Nanobody edits against a Streptococcus bacteriocin immunity protein

Target, a bacteriocin immunity protein from Streptococcus: MNKECHSLYRQIQLSYGNAGIRENEELSQMLLTASNQLIRSENVSLVAARLNRQLDLYLASHALKLPQAMLVLKQKLQVEAQNYRVAKVPSVMLTLFGFGKK

Starting nanobody binder, numbered sequentially along its chain: QVQLVESGGGLVQAGGSLRLSCAASRRTFSIQTMAWFRQAPGKEREFVAKIDLGDGSTTYGDSVKGRFTISRDKGKNTVYLQMDSLKPEDTAVYYCAASFFLYIDPRDPSSYYWGQGTQVTVSS

Predicted structure:
Amino acid sequence: MNKECHSLYRQIQLSYGNAGIRENEELSQMLLTASNQLIRSENVSLVAARLNRQLDLYLASHALKLPQAMLVLKQKLQVEAQNYRVAKVPSVMLTLFGFGKK
Amino acid sequence: QVQLVESGGGLVQAGGSLRLSCAASRRTFSIQTMAWFRQAPGKEREFVAKIDLGDGSTTYGDSVKGRFTISRDKGKNTVYLQMDSLKPEDTAVYYCAASFFLYIDPRDPSSYYWGQGTQVTVSS
């Protein structure tokens, strides 16, 4: 597991270690699913983008409240999700603008 | 949301063997790791053995390596601890532990669910 993948995996574990998170079936399922996706794919930015979207939906349905045990994780997901959007720029577009030359 | 039931503890003479079993109740999640810990009176909880239910890889504490074997029942959330060449120093309450995470530090309890424990007593 690469360094960035390990870092996100550890933060998911830390958040999951909170008893309130473990008892929350919706949040705990999201975290476990994301941890398995990290191991299988090693695609940090994709997993972060998926989990971040799931947490945004959770926030929208729970009066914009996250348990405090999730706050550090949420911040990390937002950073890693940005890397996913950047990495999905088509190579043709990079070539046309000269970003991917060489 | 995991219930763990240990069995197989008891009294045994030094040099003898015991086999502990731990069954995990399933609710909604696939358990990825199961482990055994032990705690002797007045001592800190000690890691004994861990098995990854995905690939079957095992890890042992130094004090039991070569004498204890952790194994699993394929397709079930059941693990066994075969304890051979038992010594009085192995006397402890043995706890089953389970995690939904594949990669865990065996000394970090934060991701484990814990059973109630089973007493193992080794007489000299």
């Amino acid at each position: 597991m690469n360094k960035e993948c390990h870092s996100l995996y550890r933060q998911i574990q830390l958040s999951y270690g909170n008893a309130g998170i473990r008892e929350n079936e919706e949040l705990s399922q999201m975290l476990l699913t994301a941890s398995n996706q990290l191991i299988r794919s090693e695609n940090v930015s994709l997993v972060a983008a998926r989990l971040n979207r799931q947490l945004d939906l959770y926030l929208a349905s729970h009066a914009l409240k996250l348990p405090q045990a999730m706050l550090v994780l949420k911040q990390k997901l937002q950073v890693e999700a940005q890397n996913y959007r950047v990495a999905k720029v088509p190579s043709v577009m990079l070539t046309l603008f000269g970003f991917g030359k060489k | 949301q995991v219930q763990l039931v240990e069995s197989g503890g008891g009294l045994v003479q030094a040099g003898g063997s015991l086999r502990l079993s731990c069954a995990a109740s399933r609710r909604t999640f696939s358990i990825q790791t199961m482990a055994w810990f032990r705690q002797a009176p007045g001592k800190e909880r000690e890691f004994v053995a861990k098995i990854d239910l995905g690939d079957g890889s095992t890890t042992y504490g130094d004090s039991v390596k070569g004498r204890f074997t952790i194994s699993r029942d394929k397709g079930k959330n059941t693990v066994y601890l075969q304890m051979d060449s038992l010594k009085p120093e192995d006397t402890a309450v043995y706890y089953c532990a389970a995690s939904f995470f594949l990669y865990i530090d065996p000394r970090d309890p934060s991701s484990y669910y814990w059973g109630q424990g089973t007493q193992v007593t080794v007489s000299s």

All structures and effects on binding here are computed predictions, plausible estimates rather than measurements.

Step 1. What does Phe101→Asp do in the binder's CDR3 loop? Prediction: It is expected to hurt. Phe101 lies against the target's helical residues Ile12, Gln13, Tyr16, Leu32 and Ser35, and the variant has no reliable placement. A short, charged side chain probably cannot cover this largely nonpolar patch. The starting design remains the current lead.

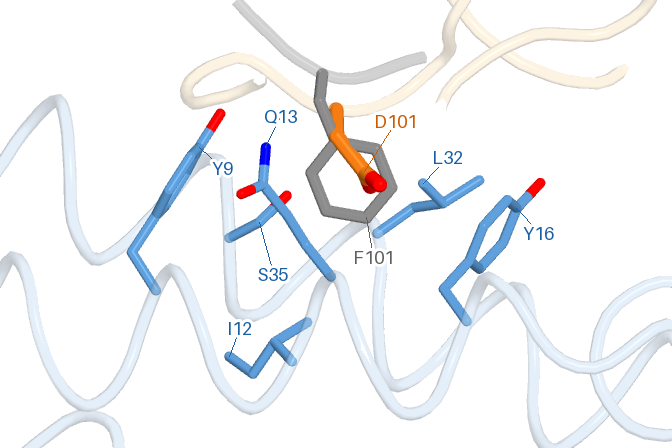
Phe101→Asp, overlaid on the earlier pose near target Ile12, Tyr16 and Leu32, with the old side chain gray, the new one orange and target residues blue. Only one of the repeated predictions is pictured each time, with dashes for its possible hydrogen bonds; some don't hold up in repeat predictions, and the text doesn't count them.

Step 2. What about Tyr103→Val, also in CDR3? Prediction: This is expected to hurt binding and is dropped. Tyr103 rests on target Met1, Tyr9 and Ile39, while its backbone hydrogen-bonds to Tyr9 and Gln13. With valine the binding mode is uncertain, perhaps because the side chain is too short to span that surface.

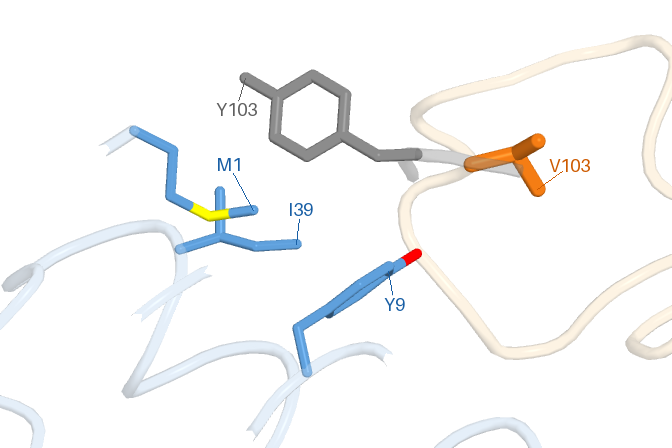
Tyr103→Val beside target Met1, Tyr9 and Ile39.

Step 3. How does Phe29→Trp/Tyr103→Thr/Ser110→Asn/Tyr113→Thr fare? Prediction: The set is expected to hurt, so the current lead stands. It alters CDR1's contact with target Gln29 and Leu32, removes the ring at 103, and changes binder residues 110 and 113, which hold target Arg22 and Tyr16. No dependable complex emerges. Losing aromatic surface is a plausible cause, but the edits cannot be separated.

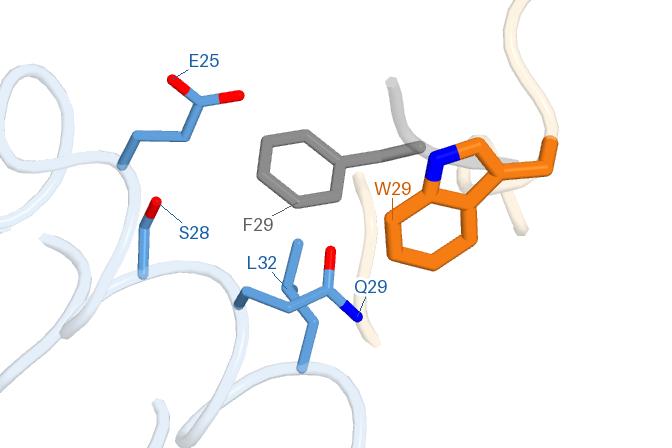
Phe29→Trp, overlaid on the earlier pose near target Gln29 and Leu32.

Step 4. Does Thr28→Val in CDR1 matter? Prediction: It is expected to hurt and is not kept. Thr28 only grazes target Glu25, yet exchanging its hydroxyl for a methyl leaves the docking uncertain. So faint a contact does not explain the result.

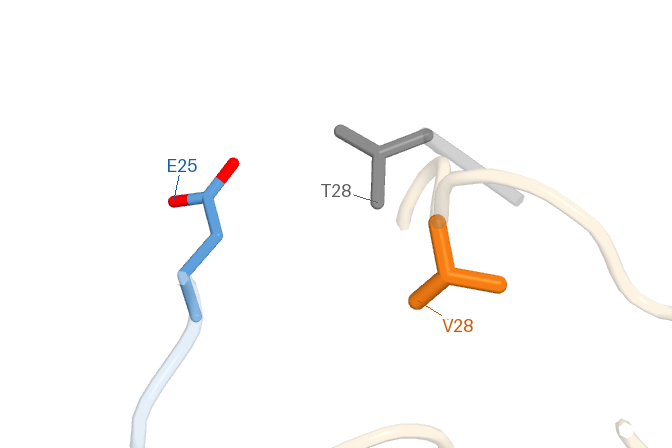
Thr28→Val next to target Glu25.

Step 5. What follows from Thr28→Lys/Phe100→Gln/Phe101→Ile/Ile104→His? Prediction: These edits are expected to hurt and are discarded. Binder Thr28 and Ile104 are peripheral, but Phe100 leans on target Leu32 and Phe101 covers the patch beside it. The variant cannot be placed with confidence. Removing both rings may be responsible, though neither loss is isolated here.

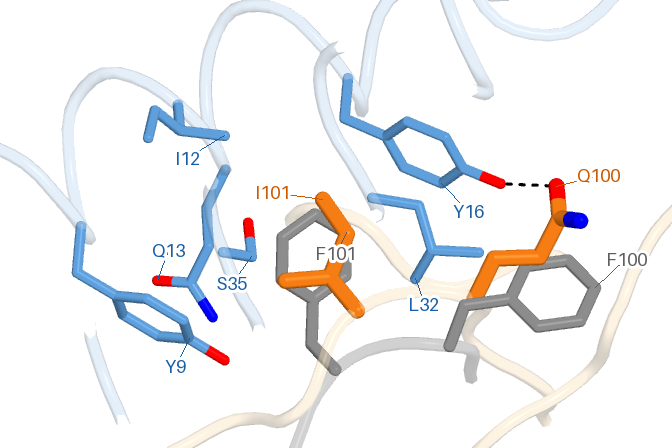
Phe101→Ile and Phe100→Gln near target Ile12, Tyr16 and Leu32.

Step 6. What happens with Leu102→Ala in CDR3? Prediction: It is expected to help greatly, and this becomes the current lead. Alanine gives up leucine's contact with target Ile39 but retains the backbone hydrogen bond to Tyr9. Binder Ser111 gains a hydrogen bond to target Gln13, while Tyr103 loses its backbone bonds to Tyr9 and Gln13. These exchanges hardly account for so large a gain; a smaller side chain may let the loop settle more comfortably.

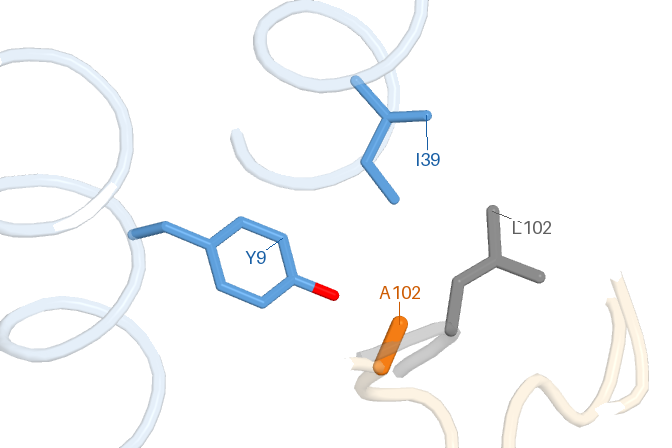
Leu102→Ala beside target Tyr9 and Ile39.

Step 7. How does the current lead respond to Phe101→Glu? Prediction: The edit is expected to hurt badly and is rejected. The ring it removes now touches target Tyr9 as well as its earlier partners, and no credible pose remains. Glutamate reaches farther than aspartate but presumably poses the same problem, a charge against a mostly hydrophobic surface.

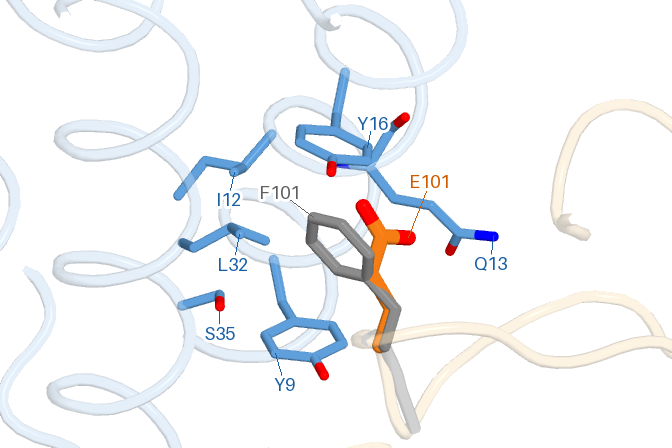
Phe101→Glu, overlaid on the earlier pose near target Tyr9, Ile12, Tyr16 and Leu32.

Step 8. And Ser111→Leu, farther along CDR3? Prediction: This one is expected to help and joins the current lead. Serine's hydrogen bond to target Gln13 goes, but leucine lies against both Gln13 and Tyr16. Binder Ala102 gains a backbone bond to Gln13, and Tyr113 stops packing against Tyr16. The added nonpolar contact may be worth more than the serine's bond.

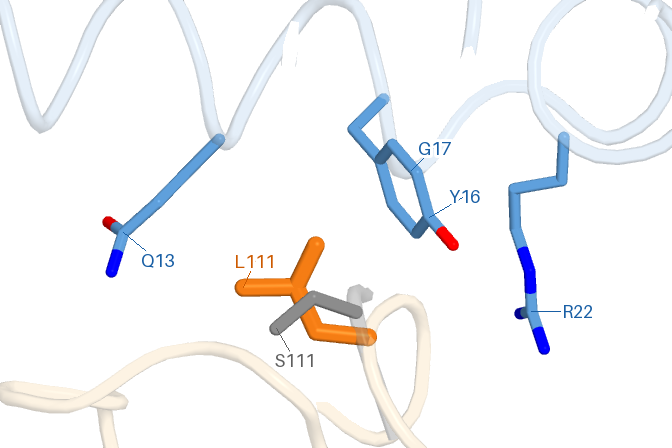
Ser111→Leu near target Gln13, Tyr16, Gly17 and Arg22.

Step 9. What comes of Phe29→Ile/Gln32→Leu/Phe100→Met/Ile104→Tyr? Prediction: Together they are expected to hurt severely, and none is retained. Binder Phe29 and Phe100 both meet target Leu32, with Phe29 also covering Gln29 and Thr33. Binder Gln32 and Ile104 merely brush target Asn36 and Gln13. The new arrangement is unresolved. Flat rings may fit around Leu32 better than aliphatic chains, but any of the edits could contribute.

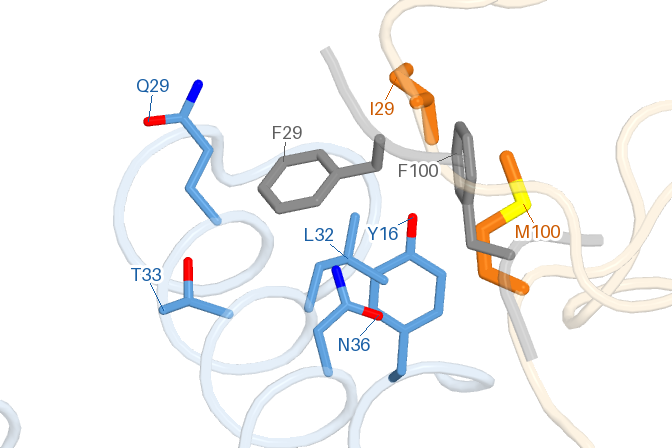
Phe29→Ile and Phe100→Met, overlaid on the earlier pose near target Gln29, Leu32 and Thr33.

Step 10. What is the effect of Asp52→Asn/Phe100→His/Ile104→Val/Arg107→Ser? Prediction: The combination is expected to help and becomes the current lead. His100 keeps a ring against target Leu32, Val104 still skims Gln13, and binder positions 52 and 107 have no lasting target contact before or after. Binder Gln32 gains a hydrogen bond to target Asn36, and Tyr103 recovers its backbone bonds to Tyr9 and Gln13. Meanwhile, Phe101 loses touch with target Ile12, and Ala102 loses its bond to Gln13. The new bonds may explain the gain, but no single edit can claim it.

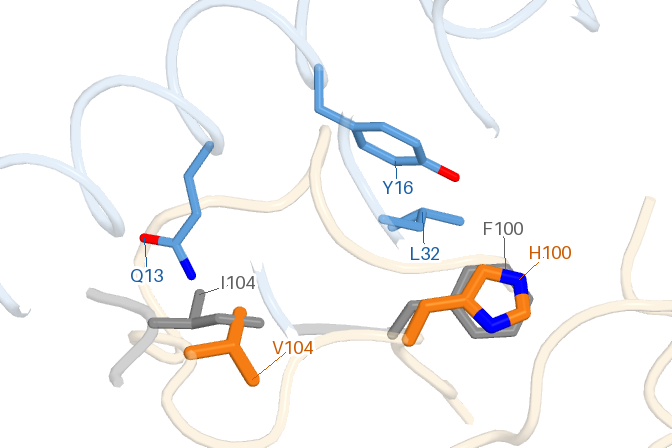
Phe100→His and Ile104→Val near target Gln13, Tyr16 and Leu32.

Step 11. What does Tyr112→Pro do in CDR3? Prediction: It is expected to hurt a great deal and is set aside. Tyr112 has only a glancing contact with target Arg22, yet the variant has no trustworthy pose. Proline restricts the backbone and lacks an amide hydrogen, so it may distort the stretch where binder Ser110 and Tyr113 engage Arg22.

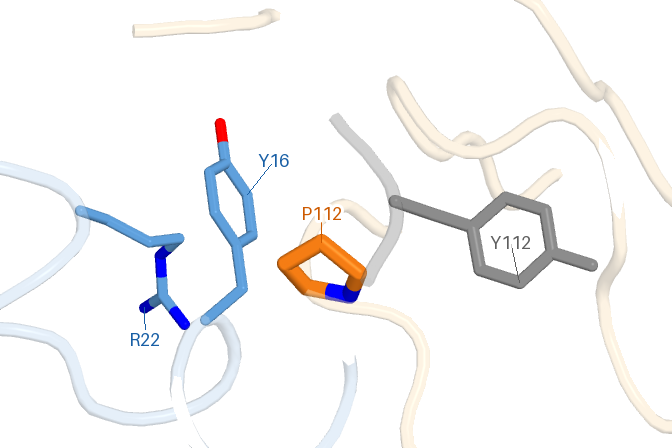
Tyr112→Pro near target Tyr16 and Arg22.

Step 12. How about Pro109→Glu in the same loop? Prediction: It is expected to make little difference, and the current lead stays. Neither side chain holds a steady contact with the target, which probably explains the tolerance. Binder Phe101 regains target Ile12 without an evident benefit.

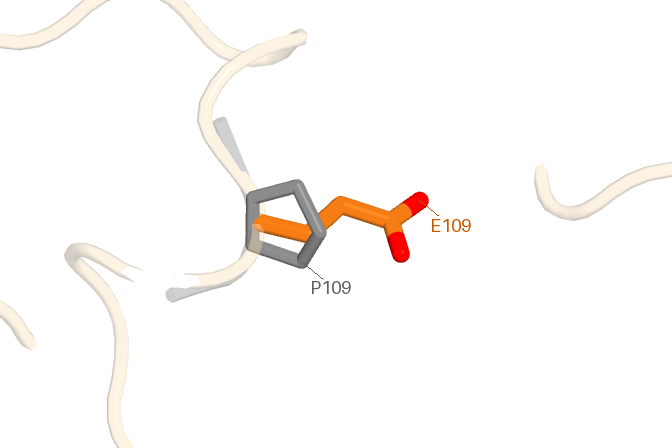
Pro109→Glu, with no target residue close enough to draw.

Step 13. Where does Phe101→Ile/Val104→Arg/Ser110→Asp/Leu111→Tyr take the design? Prediction: These edits are expected to hurt heavily and are left behind. The ring at 101 goes, and bulkier residues replace Val104 and Leu111 beside target Gln13. A charge replaces Ser110, which sits on target Gly17 and bonds to Arg22 through its backbone. With no reliable complex to inspect, the lost ring and crowding at Gln13 are both possible causes.

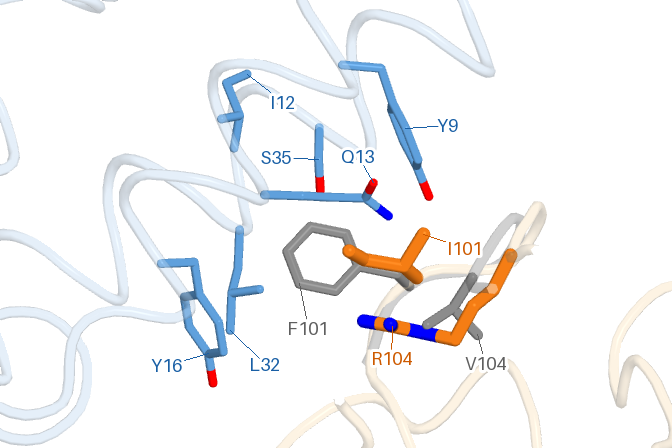
Phe101→Ile and Val104→Arg, overlaid on the earlier pose near target Gln13, Tyr16 and Leu32.

Step 14. Does Gly54→Asn in CDR2 change anything? Prediction: Binding is expected to stay about the same, so the edit is not adopted. Position 54 makes no consistent target contact with either residue. Binder Phe101 again picks up target Ile12, to no clear effect.

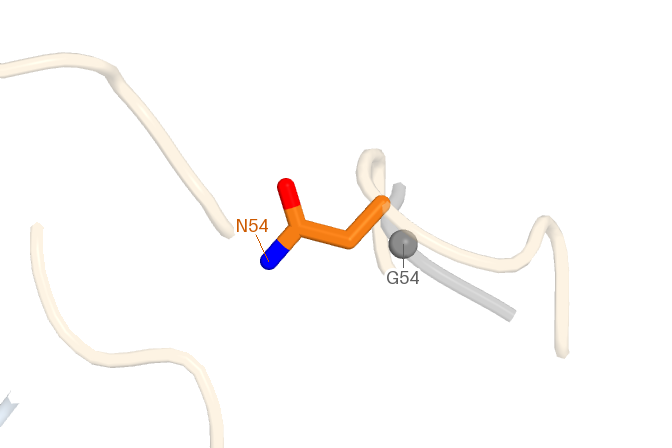
Gly54→Asn, with no target residue within drawing range.

Step 15. What about Ser30→Asp in CDR1? Prediction: This is expected to be roughly neutral, leaving the current lead in place. Although it neighbors binder Phe29, neither the serine nor the aspartate steadily engages the target, so the charge probably has little to attract or repel.

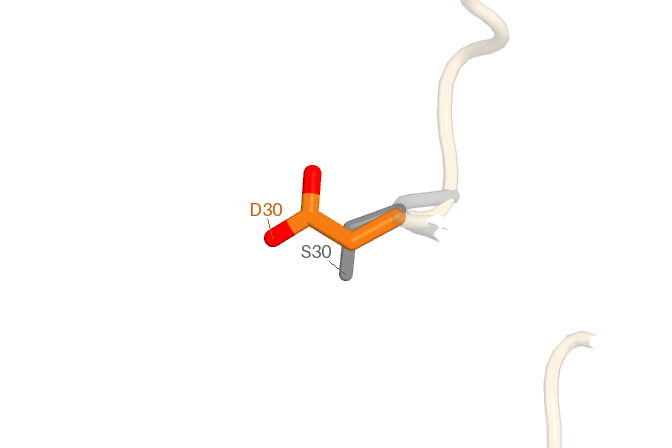
Ser30→Asp, with no nearby target residue shown.

Step 16. How does Phe101→Trp/Tyr103→Asn/Asp108→Ser/Tyr112→Phe turn out? Prediction: The group is expected to hurt sharply and is not carried forward. It enlarges the ring at 101, removes the one lying on target Met1, Tyr9 and Ile39, and takes away binder Asp108's salt bridge to target Arg10. Tyr112, at the edge, loses only its hydroxyl. The docking becomes uncertain, and with so much changed, tryptophan's own effect is unknown.

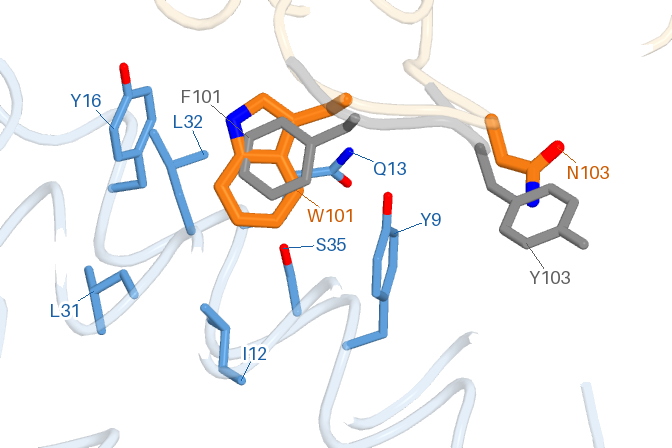
Phe101→Trp and Tyr103→Asn near target Tyr9, Ile12, Tyr16 and Leu32.

Step 17. What results from Gly54→Asn/His100→Arg/Asp105→Glu/Ser110→Asn? Prediction: It is expected to neither help nor hurt appreciably, and the current lead is unchanged. Arg100 stays against target Leu32 and adds a hydrogen bond to Gln29, but binder Phe29 loses contact with both, possibly cancelling the gain. Asn110 preserves serine's contacts with target Gly17 and Arg22, binder positions 54 and 105 remain uninvolved, and Phe101 regains target Ile12.

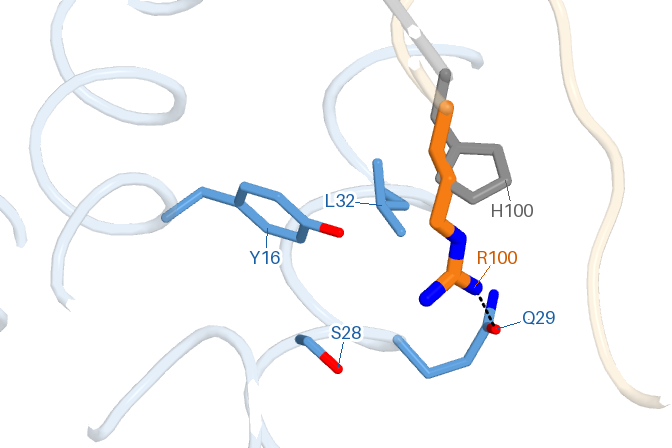
His100→Arg near target Gln29 and Leu32.

Step 18. What does His100→Tyr/Ala102→Lys/Tyr103→Trp/Tyr112→Leu bring? Prediction: The set is expected to hurt greatly and is declined. It adds bulk against target Leu32 and Tyr9 and removes a ring near Arg22, leaving no convincing pose. Lysine at 102 may reverse the benefit of a small residue and put positive charge near target Arg10, though this is not tested alone.

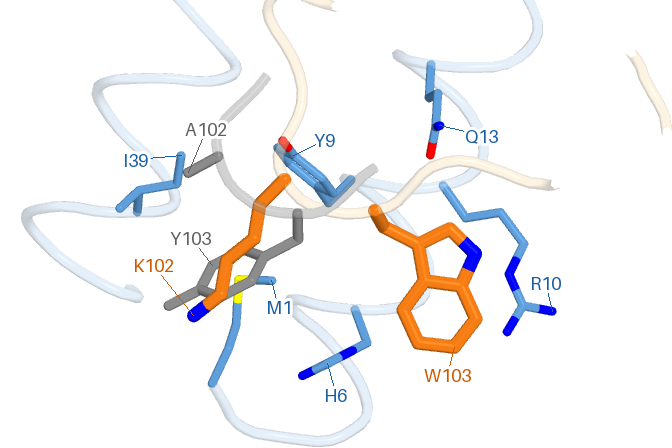
Tyr103→Trp and Ala102→Lys near target Tyr9, Arg10 and Ile39.

The best design overall comes from step 10 and carries Asp52→Asn/Phe100→His/Leu102→Ala/Ile104→Val/Arg107→Ser/Ser111→Leu. It has a confidently modelled interface and is predicted to bind far better than the start.

Its sequence: QVQLVESGGGLVQAGGSLRLSCAASRRTFSIQTMAWFRQAPGKEREFVAKINLGDGSTTYGDSVKGRFTISRDKGKNTVYLQMDSLKPEDTAVYYCAASHFAYVDPSDPSLYYWGQGTQVTVSS

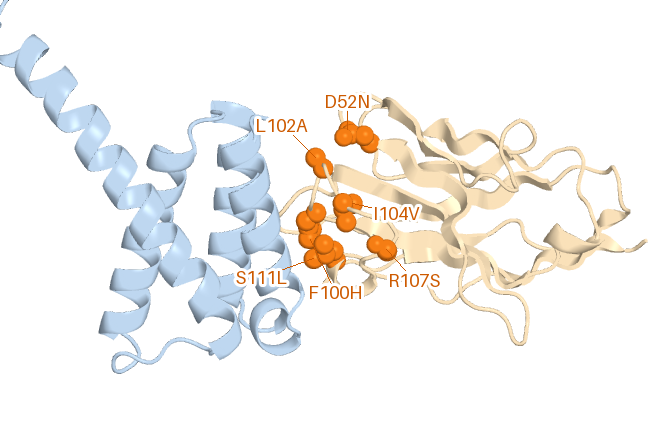
The whole final complex, with the target pale blue, the binder pale orange and side chains that differ from the start as orange spheres.

What does this target want from a binder? The predictions favor CDR3 rings laid against its helices: Phe101 on target Tyr9, Gln13, Tyr16, Leu32 and Ser35, and Tyr103 on Met1, Tyr9 and Ile39. Between them, they prefer small alanine to leucine at 102, with backbone hydrogen bonds from this stretch to target Tyr9 and Gln13. At binder position 111, leucine against target Gln13 is favored over serine.

Around that core, binder Phe29 and His100 cover target Leu32, binder Gln32 bonds to target Asn36, and Asp108 pairs with target Arg10. Binder Ser110 and Tyr113 hold the region around target Tyr16, Gly17 and Arg22. Position 100 appears to accept phenylalanine, histidine or arginine, and 110 serine or asparagine, while the edits tried at 30, 54 and 109 change little.

The predictions argue against acidic residues at 101, valine at 103 or 28, and proline at 112. Every variant that replaces Phe101 or Tyr103 fares worse, although many carry other edits too, so keeping both rings is the choice the predictions best support.